# Shaping a minibinder against a carboxymuconolactone decarboxylase-like protein

A helical surface that mixes aromatic and aliphatic side chains with acids and amides poses a chemical problem: a binder has to cover the greasy groups without stranding the polar ones away from water. The site studied here, on a bacterial carboxymuconolactone decarboxylase-like domain-containing protein, was such a surface. All structures and binding effects were computed rather than measured, and may be mistaken.

Target sequence: MDKHDSELPKTFVAFSDRFPELQEAHQQLGKALADAGPLDEKSRALVKLGVCVGAGRESALKSHVRRSLELGLTREEIEHALVLGMNSIGFPATVAAWQWAQEALSQK

Starting binder: SRSPESFTEEDLEILGREIQASKRALQALDEEEARNGPSPTGAALKRIGQRLLREAEDLWRRIFAAIQRRNQ

Computed backbone of the complex, before any changes:
């Protein structure tokens, strides 16, 4: 049980170790959000990828790319989700997120 | 746009920065492709970026010319 081999970002792991009650609350919120509507698990993962691209957060995006792979989404599906928002956030920001995602897809 | 005279020198500078950022992004895509091989989605993103860059450069030139006409 090596928490440092986790897909979770290093910043998230350090924060959760310091504030365990907040981590538990975030997990419960995630479950409630997943149950709030009709989207299936793969569709929700693709939505989260798009949100992470728009937010421009490297660690969160990499985490969601890894989770998407675990759910059985293909690289092509993940890549499509990464680029869909380009006309909303711009080409340079999309390419930055693309680069981060390729690192996670290569599992380095 | 039919009215390049409506753009200012500040608009020209903002557009110029966007052009530079797009060129760097295209270079980054080329580097990623070299490392990881091509993908259909990556290629589509590159084609879209190249088209947007050409359109931005065309607009930049039109705005520049309009500003030059005003300053004569």
């Amino acid at each position: 049980m090596d928490k440092h081999d986790s897909e979770l970002p290093k910043t998230f792991v350090a924060f959760s170790d310091r504030f365990p009650e907040l981590q538990e609350a975030h997990q419960q919120l995630g479950k409630a959000l997943a149950d709030a509507g009709p989207l299936d698990e793969k569709s929700r993962a693709l939505v989260k990828l798009g949100v992470c691209v728009g937010a421009g957060r490297e660690s969160a995006l990499k985490s969601h790319v890894r989770r998407s792979l675990e759910l059985g989404l293909t690289r092509e599906e993940i890549e499509h989700a990464l680029v869909l928002g380009m006309n909303s956030i711009g080409f340079p920001a999309t390419v930055a997120a693309w680069q981060w995602a390729q690192e996670a897809l290569s599992q380095k | 746009s039919r009215s390049p005279e409506s753009f200012t020198e500040e608009d020209l500078e903002i557009l110029g920065r966007e052009i530079q950022a797009s060129k760097r992004a295209l270079q980054a895509l080329d580097e990623e492709e070299a490392r990881n091989g091509p993908s259909p989605t990556g290629a589509a993103l590159k084609r879209i970026g190249q088209r947007l860059l050409r359109e931005a450069e065309d607009l930049w030139r039109r705005i520049f010319a309009a500003i030059q006409r005003r300053n004569q």

The 72-residue binder faced the site with two helices joined by a loop. Each step applied changes to the working design, meaning the best binder so far.

## Step 1: E32D and T41S

Binder E32, in helix 1, rested against target Q102, while T41, in helix 2, touched target E79, V83 and W98. The E32D/T41S variant's predicted affinity was about the same as that of the working design, which stayed in place.

D32 lay against target W98, and S41 hydrogen-bonded to E79 and W98. Binder S39 lost its hydrogen bond to target E79, and L45 its contact with target T94, so gains and losses may have cancelled.

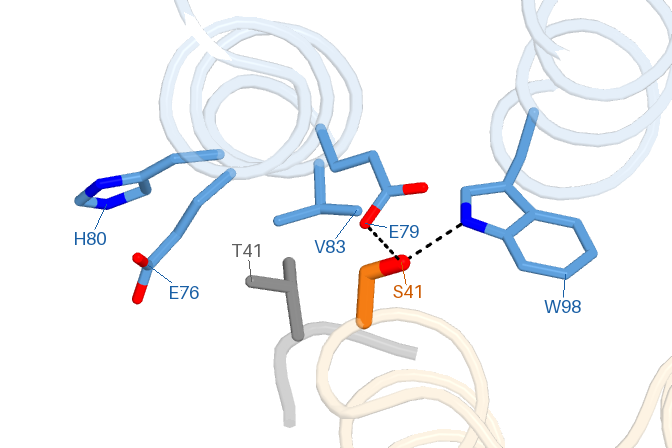
T41S beside target E76, E79, H80, V83 and W98, with the old side chain gray, the new one orange and target residues blue. Only one of the repeated predictions is pictured each time, with dashes for its possible hydrogen bonds; the text counts only contacts that most of the models share.

## Step 2: L26M and N36D

In helix 1, L26 leaned on target F91 and N36 grazed target Q102. Engineered into the working design, L26M and N36D loosened predicted binding and were dropped.

The variant could not be placed reliably on the target, leaving no contacts to interpret. Flexible methionine may have fitted the aromatic ring less snugly than leucine.

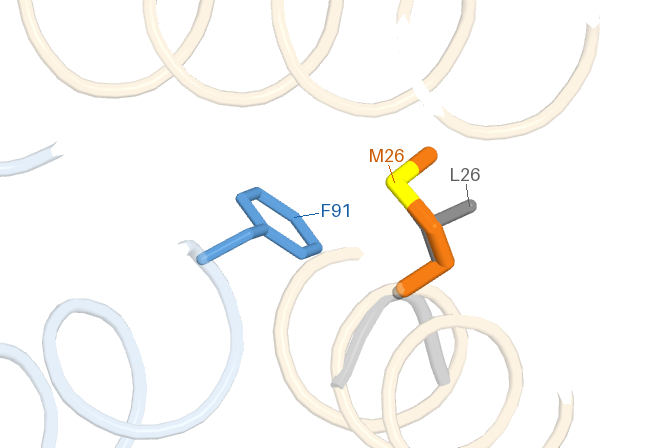
L26M beside target F91.

## Step 3: G42Y and G49Y

Two glycines in helix 2, G42 and G49, lay just within reach of target W98 and F91, respectively. The model estimated that replacing both with tyrosine diminished binding, and the glycines stayed.

No dependable complex emerged. Glycine lets a helix approach its neighbours closely, so there may have been too little room for one or both rings.

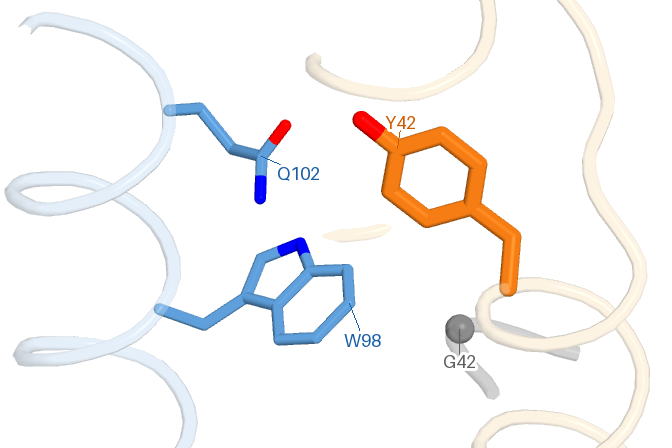
G42Y with target W98 and Q102.

## Step 4: A25K, L29F, N36T and T41S

Binder A25 and L29 shared target F91 and V95, with L29 also reaching W98. N36 skimmed target Q102, and T41 met target E79, V83 and W98. With all four changed, computed affinity was lower, and the set was discarded.

The binding geometry was uncertain. Burying a lysine charge or crowding in a phenylalanine could each have disturbed the nonpolar patch.

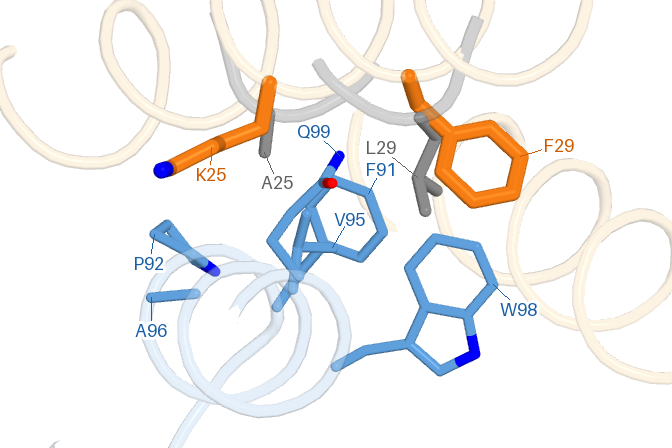
A25K and L29F among target F91, P92, V95, A96, W98 and Q99.

## Step 5: S22V, A25W, S39R and T41K

Binder S22 brushed target F91 and P92, and A25 sat on F91 and V95. Loop residue S39 hydrogen-bonded to target E79, which T41 also touched. Introduced together, the four changes weakened modelled binding and were not kept.

The model found no convincing arrangement. Positive charges near target E79 might seem attractive, but any benefit could have been outweighed by bulk, particularly tryptophan in an alanine's space.

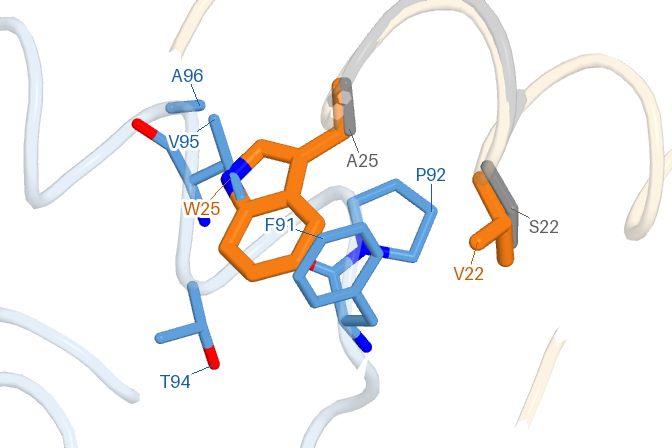
A25W and S22V, laid onto the earlier design's pose, with target F91, P92, T94, V95 and A96.

## Step 6: E13R and G49L

Binder E13 had no lasting contact with the target, and G49 only grazed target F91. By the model's estimate, E13R with G49L reduced binding, so neither was adopted.

The variant's placement was unreliable. As in step 3, a larger residue at position 49 may have caused crowding, though neither step isolated it.

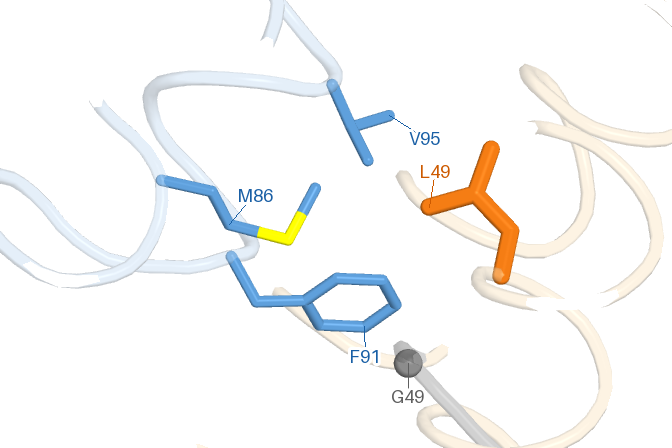
G49L near target M86, F91 and V95.

## Step 7: A25I, N36S, S39K and L45Q

Binder L45 nestled among target V83, F91, T94 and W98. A25 touched target F91 and V95, N36 brushed Q102, and S39 bonded to E79. The variant's expected affinity fell below that of the working design, and it was set aside.

No trustworthy structure resulted. Glutamine at 45 would have put an amide in largely nonpolar surroundings, one plausible cost among several.

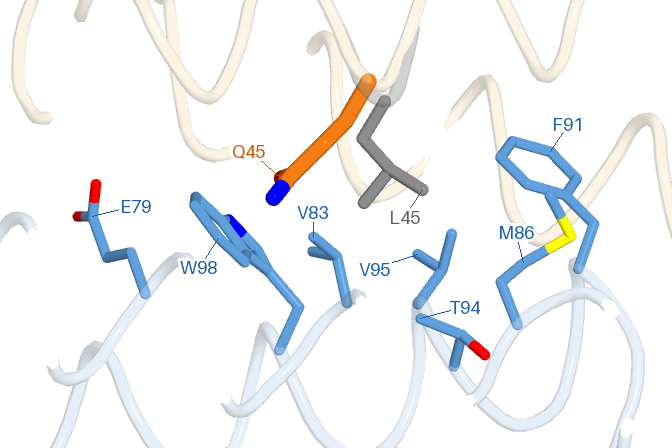
L45Q, overlaid on the earlier design's pose, with target E79, V83, M86, F91, T94, V95 and W98.

## Step 8: A21Y, A28M, G42Y and G49I

Binder A21 rested on target P92. Fainter contacts linked A28 to target V95 and Q99, G42 to W98, and G49 to F91. Built into the working design, these four enlargements loosened predicted binding and were abandoned.

The model could not settle on a binding mode. The added volume may have held both helices away from the surface.

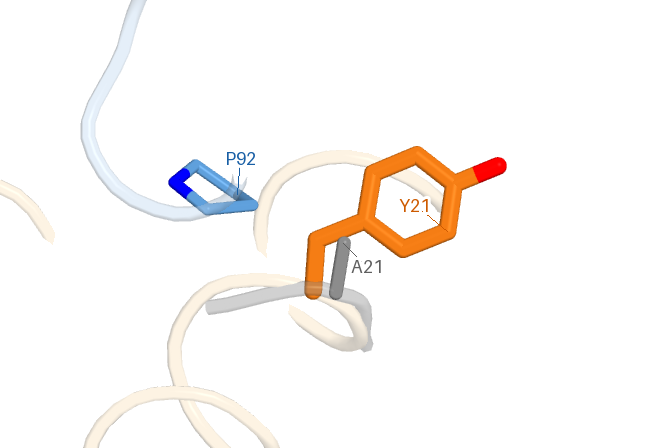
A21Y, superimposed on the earlier design's pose, beside target P92.

## Step 9: S39F and T41V

Binder S39 offered a hydrogen bond to target E79, and T41 lay against target E79, V83 and W98. The model estimated that S39F with T41V diminished binding, and the working design stood.

The new contacts could not be read with confidence. Valine is close to threonine in size, whereas phenylalanine adds bulk and lacks serine's hydroxyl, making S39F the likelier, though unproven, cause.

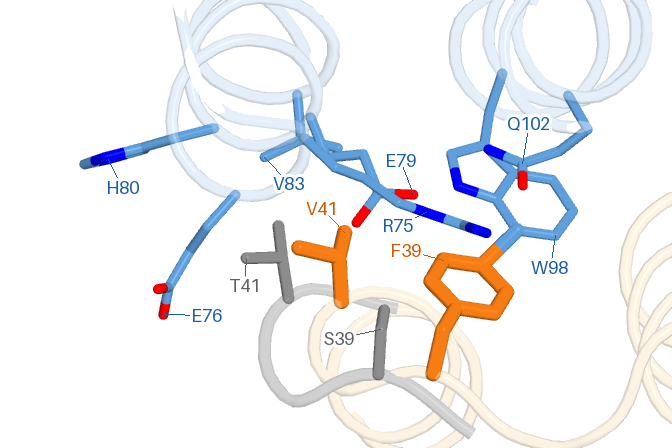
T41V and S39F with target R75, E76, E79, H80, V83, W98 and Q102.

## Step 10: D11E and T41I

Binder D11 made no persistent target contact, while T41 still met target E79, V83 and W98. The D11E/T41I variant's predicted affinity was higher, and it became the working design.

I41 kept threonine's partners and added target E76 and H80. Its longer hydrocarbon chain probably covered V83 and W98 while reaching the nonpolar parts of their polar neighbours. E11 stayed off the interface, which pointed to T41I without isolating it.

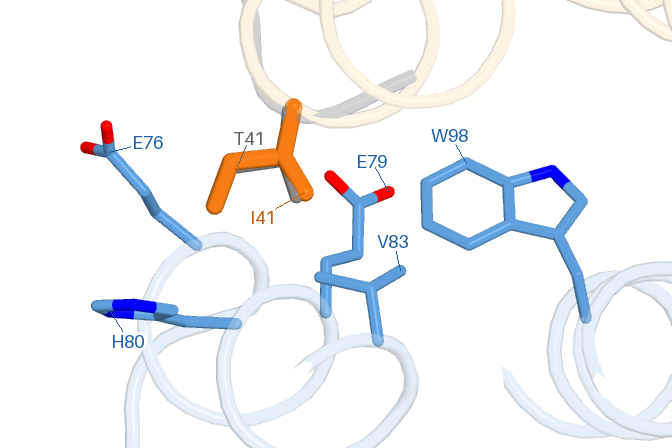
T41I among target E76, E79, H80, V83 and W98.

## Step 11: F7Y and D58S

Neither F7, in a binder loop, nor D58, in helix 2, engaged the target steadily. Added to the new working design, F7Y and D58S weakened computed binding and were left out.

The replacements did not engage it either, so contacts did not explain the result. An effect on the binder's own fold was possible.

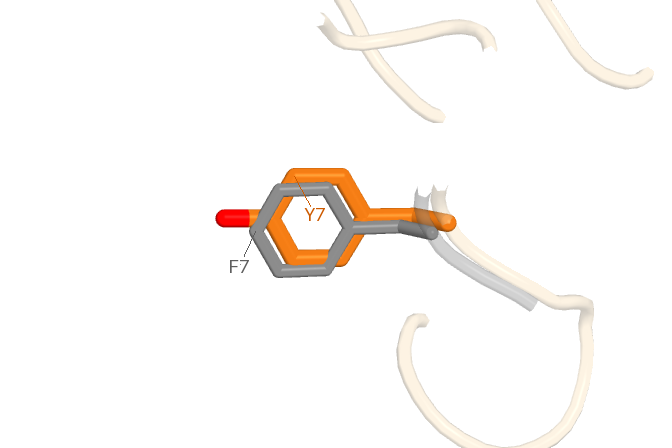
F7Y, with no target residue near enough to draw.

## Step 12: I14R and E32Q

Binder I14 had no regular target partner. In the current working design, E32 touched target Q102 and hydrogen-bonded to W98. The model estimated that I14R with E32Q boosted binding, and both were carried forward.

Q32 kept the contact with target Q102 but not the hydrogen bond, and R14 gained no partner, so the contacts offered no explanation. Both changes made the binder more positive, which might have suited a site bearing glutamates.

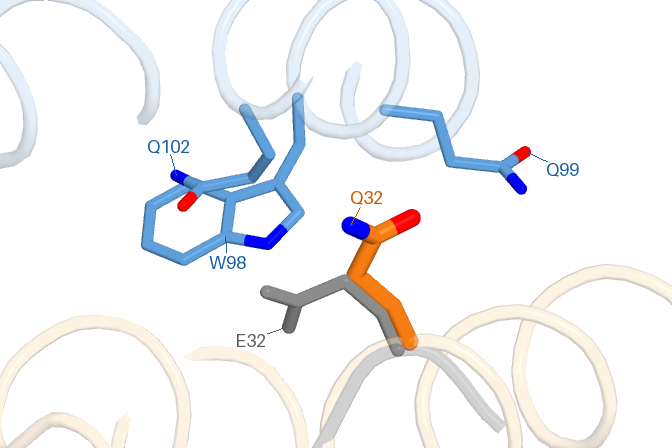
E32Q with target W98, Q99 and Q102.

## Step 13: N36Q, I41N, G42M and L45I

Binder I41 spanned target E76, E79, H80, V83 and W98, and L45 met V83, F91, T94 and W98. N36 and G42 lightly touched target Q102 and W98, respectively. The variant's modelled affinity was far lower, and it was rejected.

N41 hydrogen-bonded to target E79 but gave up isoleucine's packing, and I45 lost target T94. Q36 had no steady partner, and M42 still only grazed W98. Elsewhere, binder L29, S39 and L52 lost their links to target W98, E79 and M86, respectively. A new polar bond apparently could not repay such widespread loosening.

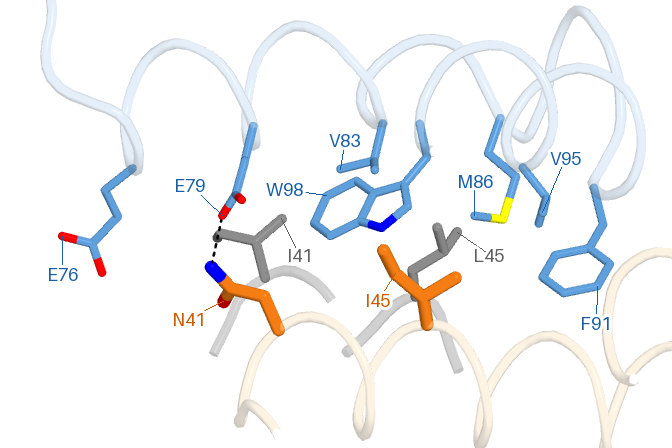
L45I and I41N with target E76, E79, V83, M86, F91, V95 and W98.

## Step 14: A21E, L26I, A28T and L45Y

Binder A21 and L26 lay on target P92 and F91, respectively, and A28 skimmed V95 and Q99. L45 sat between target V83, F91, T94 and W98. Engineered into the working design, the four changes greatly loosened predicted binding and were dropped.

No credible docking remained. Tyrosine may have overfilled the leucine's space, while the beta-branched isoleucine and threonine may have strained helix 1.

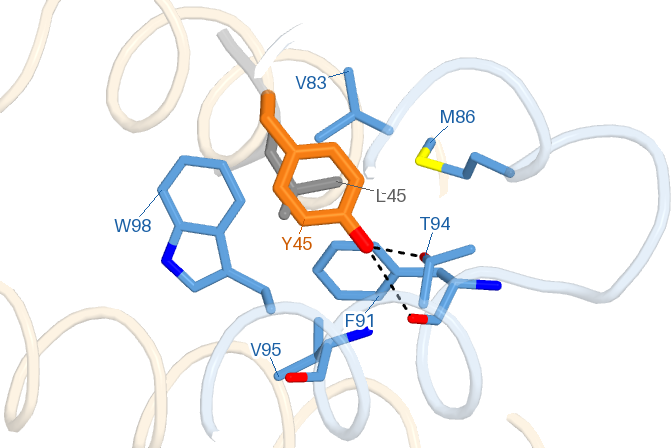
L45Y among target V83, M86, F91, T94, V95 and W98.

## Step 15: Q32E and Q50R

Binder Q32 touched target Q102, and Q50 had no stable target contact. The model estimated that Q32E with Q50R left binding about unchanged, so both glutamines stayed.

E32 regained its hydrogen bond to target W98, and R50 found no partner. Position 32 seemed to tolerate either acid or amide, although the arginine could have masked a cost by offsetting the added negative charge.

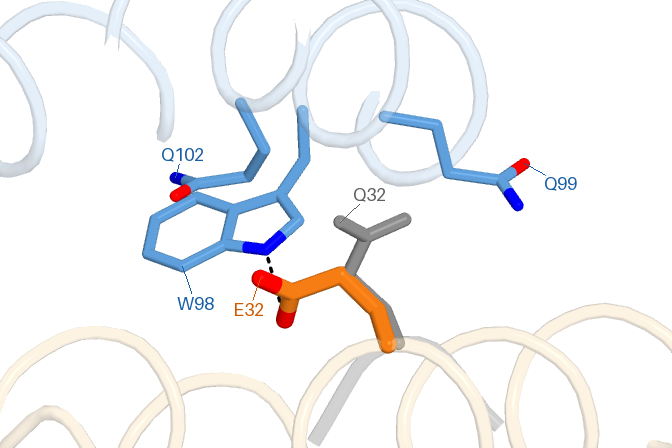
Q32E beside target W98, Q99 and Q102.

## Step 16: A25T, Q32S, N36S and S39R

Binder A25 fitted against target F91, P92 and V95. Q32 and, faintly, N36 touched target Q102, while S39 bonded to E79. Predicted affinity for this variant was far below that of the working design, which was retained.

Its position on the target was unresolved. Every variant altering A25 or S39 had fared worse, suggesting that small side chains suited both places, though neither was ever changed alone.

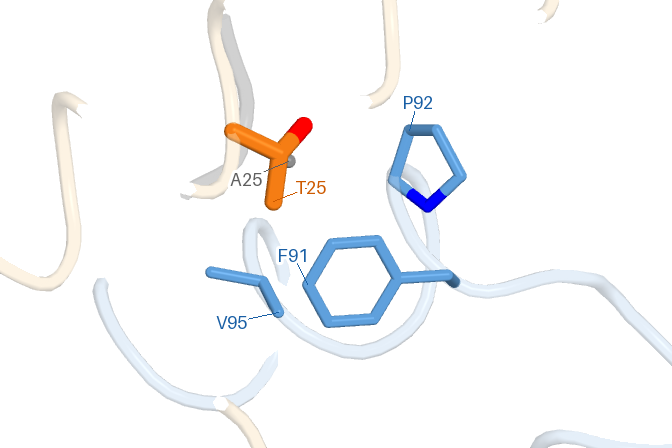
A25T against target F91, P92 and V95.

## Step 17: E13R, A43Q, I48A and L52K

Binder I48 and L52 both leaned on target M86, whereas E13 and A43 had no consistent target contact. Introduced into the working design, the four changes tightened predicted binding and were kept.

A48 only brushed target M86, K52 grazed M86 and N87, and R13 and Q43 remained off the interface. Reduced packing did not explain the gain, but a further shift toward positive charge may have helped. The presence of E13R here also made G49L the likelier liability in step 6.

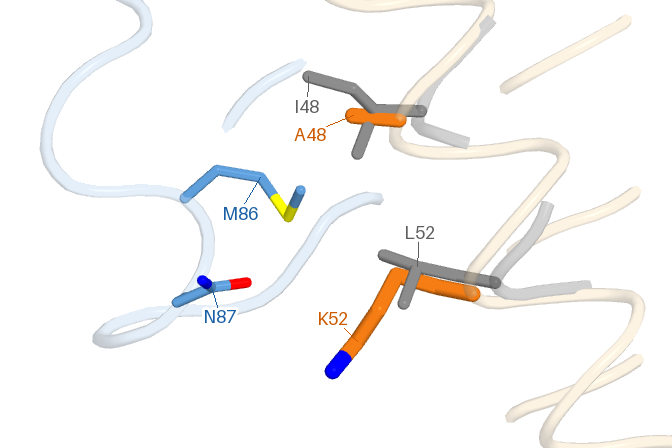
L52K and I48A near target M86 and N87.

## The resulting design

The best design was that of step 17, carrying D11E, E13R, I14R, E32Q, T41I, A43Q, I48A and L52K. It was predicted to bind far better than the start, with a confidently modelled interface in which Q32 now hydrogen-bonded to target W98.

Final binder: SRSPESFTEEELRRLGREIQASKRALQALDEQEARNGPSPIGQALKRAGQRKLREAEDLWRRIFAAIQRRNQ

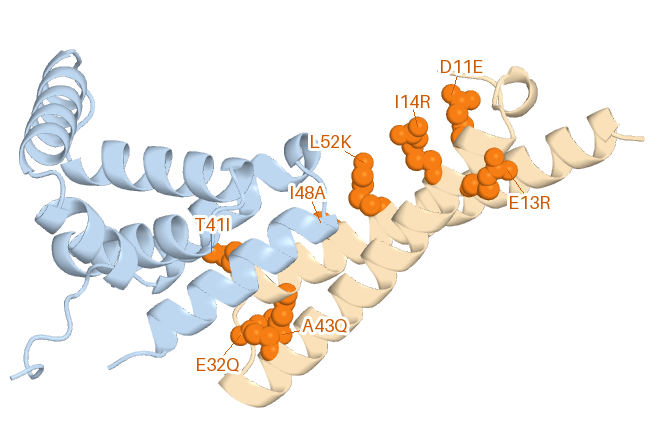
The whole final complex, with the target pale blue, the binder pale orange and side chains that differ from the start as orange spheres.

## What this target wants from a binder

The predictions favored a close-fitting nonpolar face. On helix 1, small A21 and A25 and the leucines L26 and L29 together covered target F91, P92, V95 and W98. On helix 2, L45 sat among target V83, F91, T94 and W98, while I41 extended the packing toward E76 and H80.

At the edges, they favored serine at binder position 39 to bond with target E79, and glutamine or glutamate at 32 beside target W98 and Q102. Added positive charge outside the central patch accompanied gains, and firm packing on target M86 appeared dispensable.

The predictions disfavored variants that enlarged binder A21, A25, G42 or G49, replaced S39 or the central leucines, or put asparagine or lysine at 41. Because those changes all came in groups, each caution remained an inference.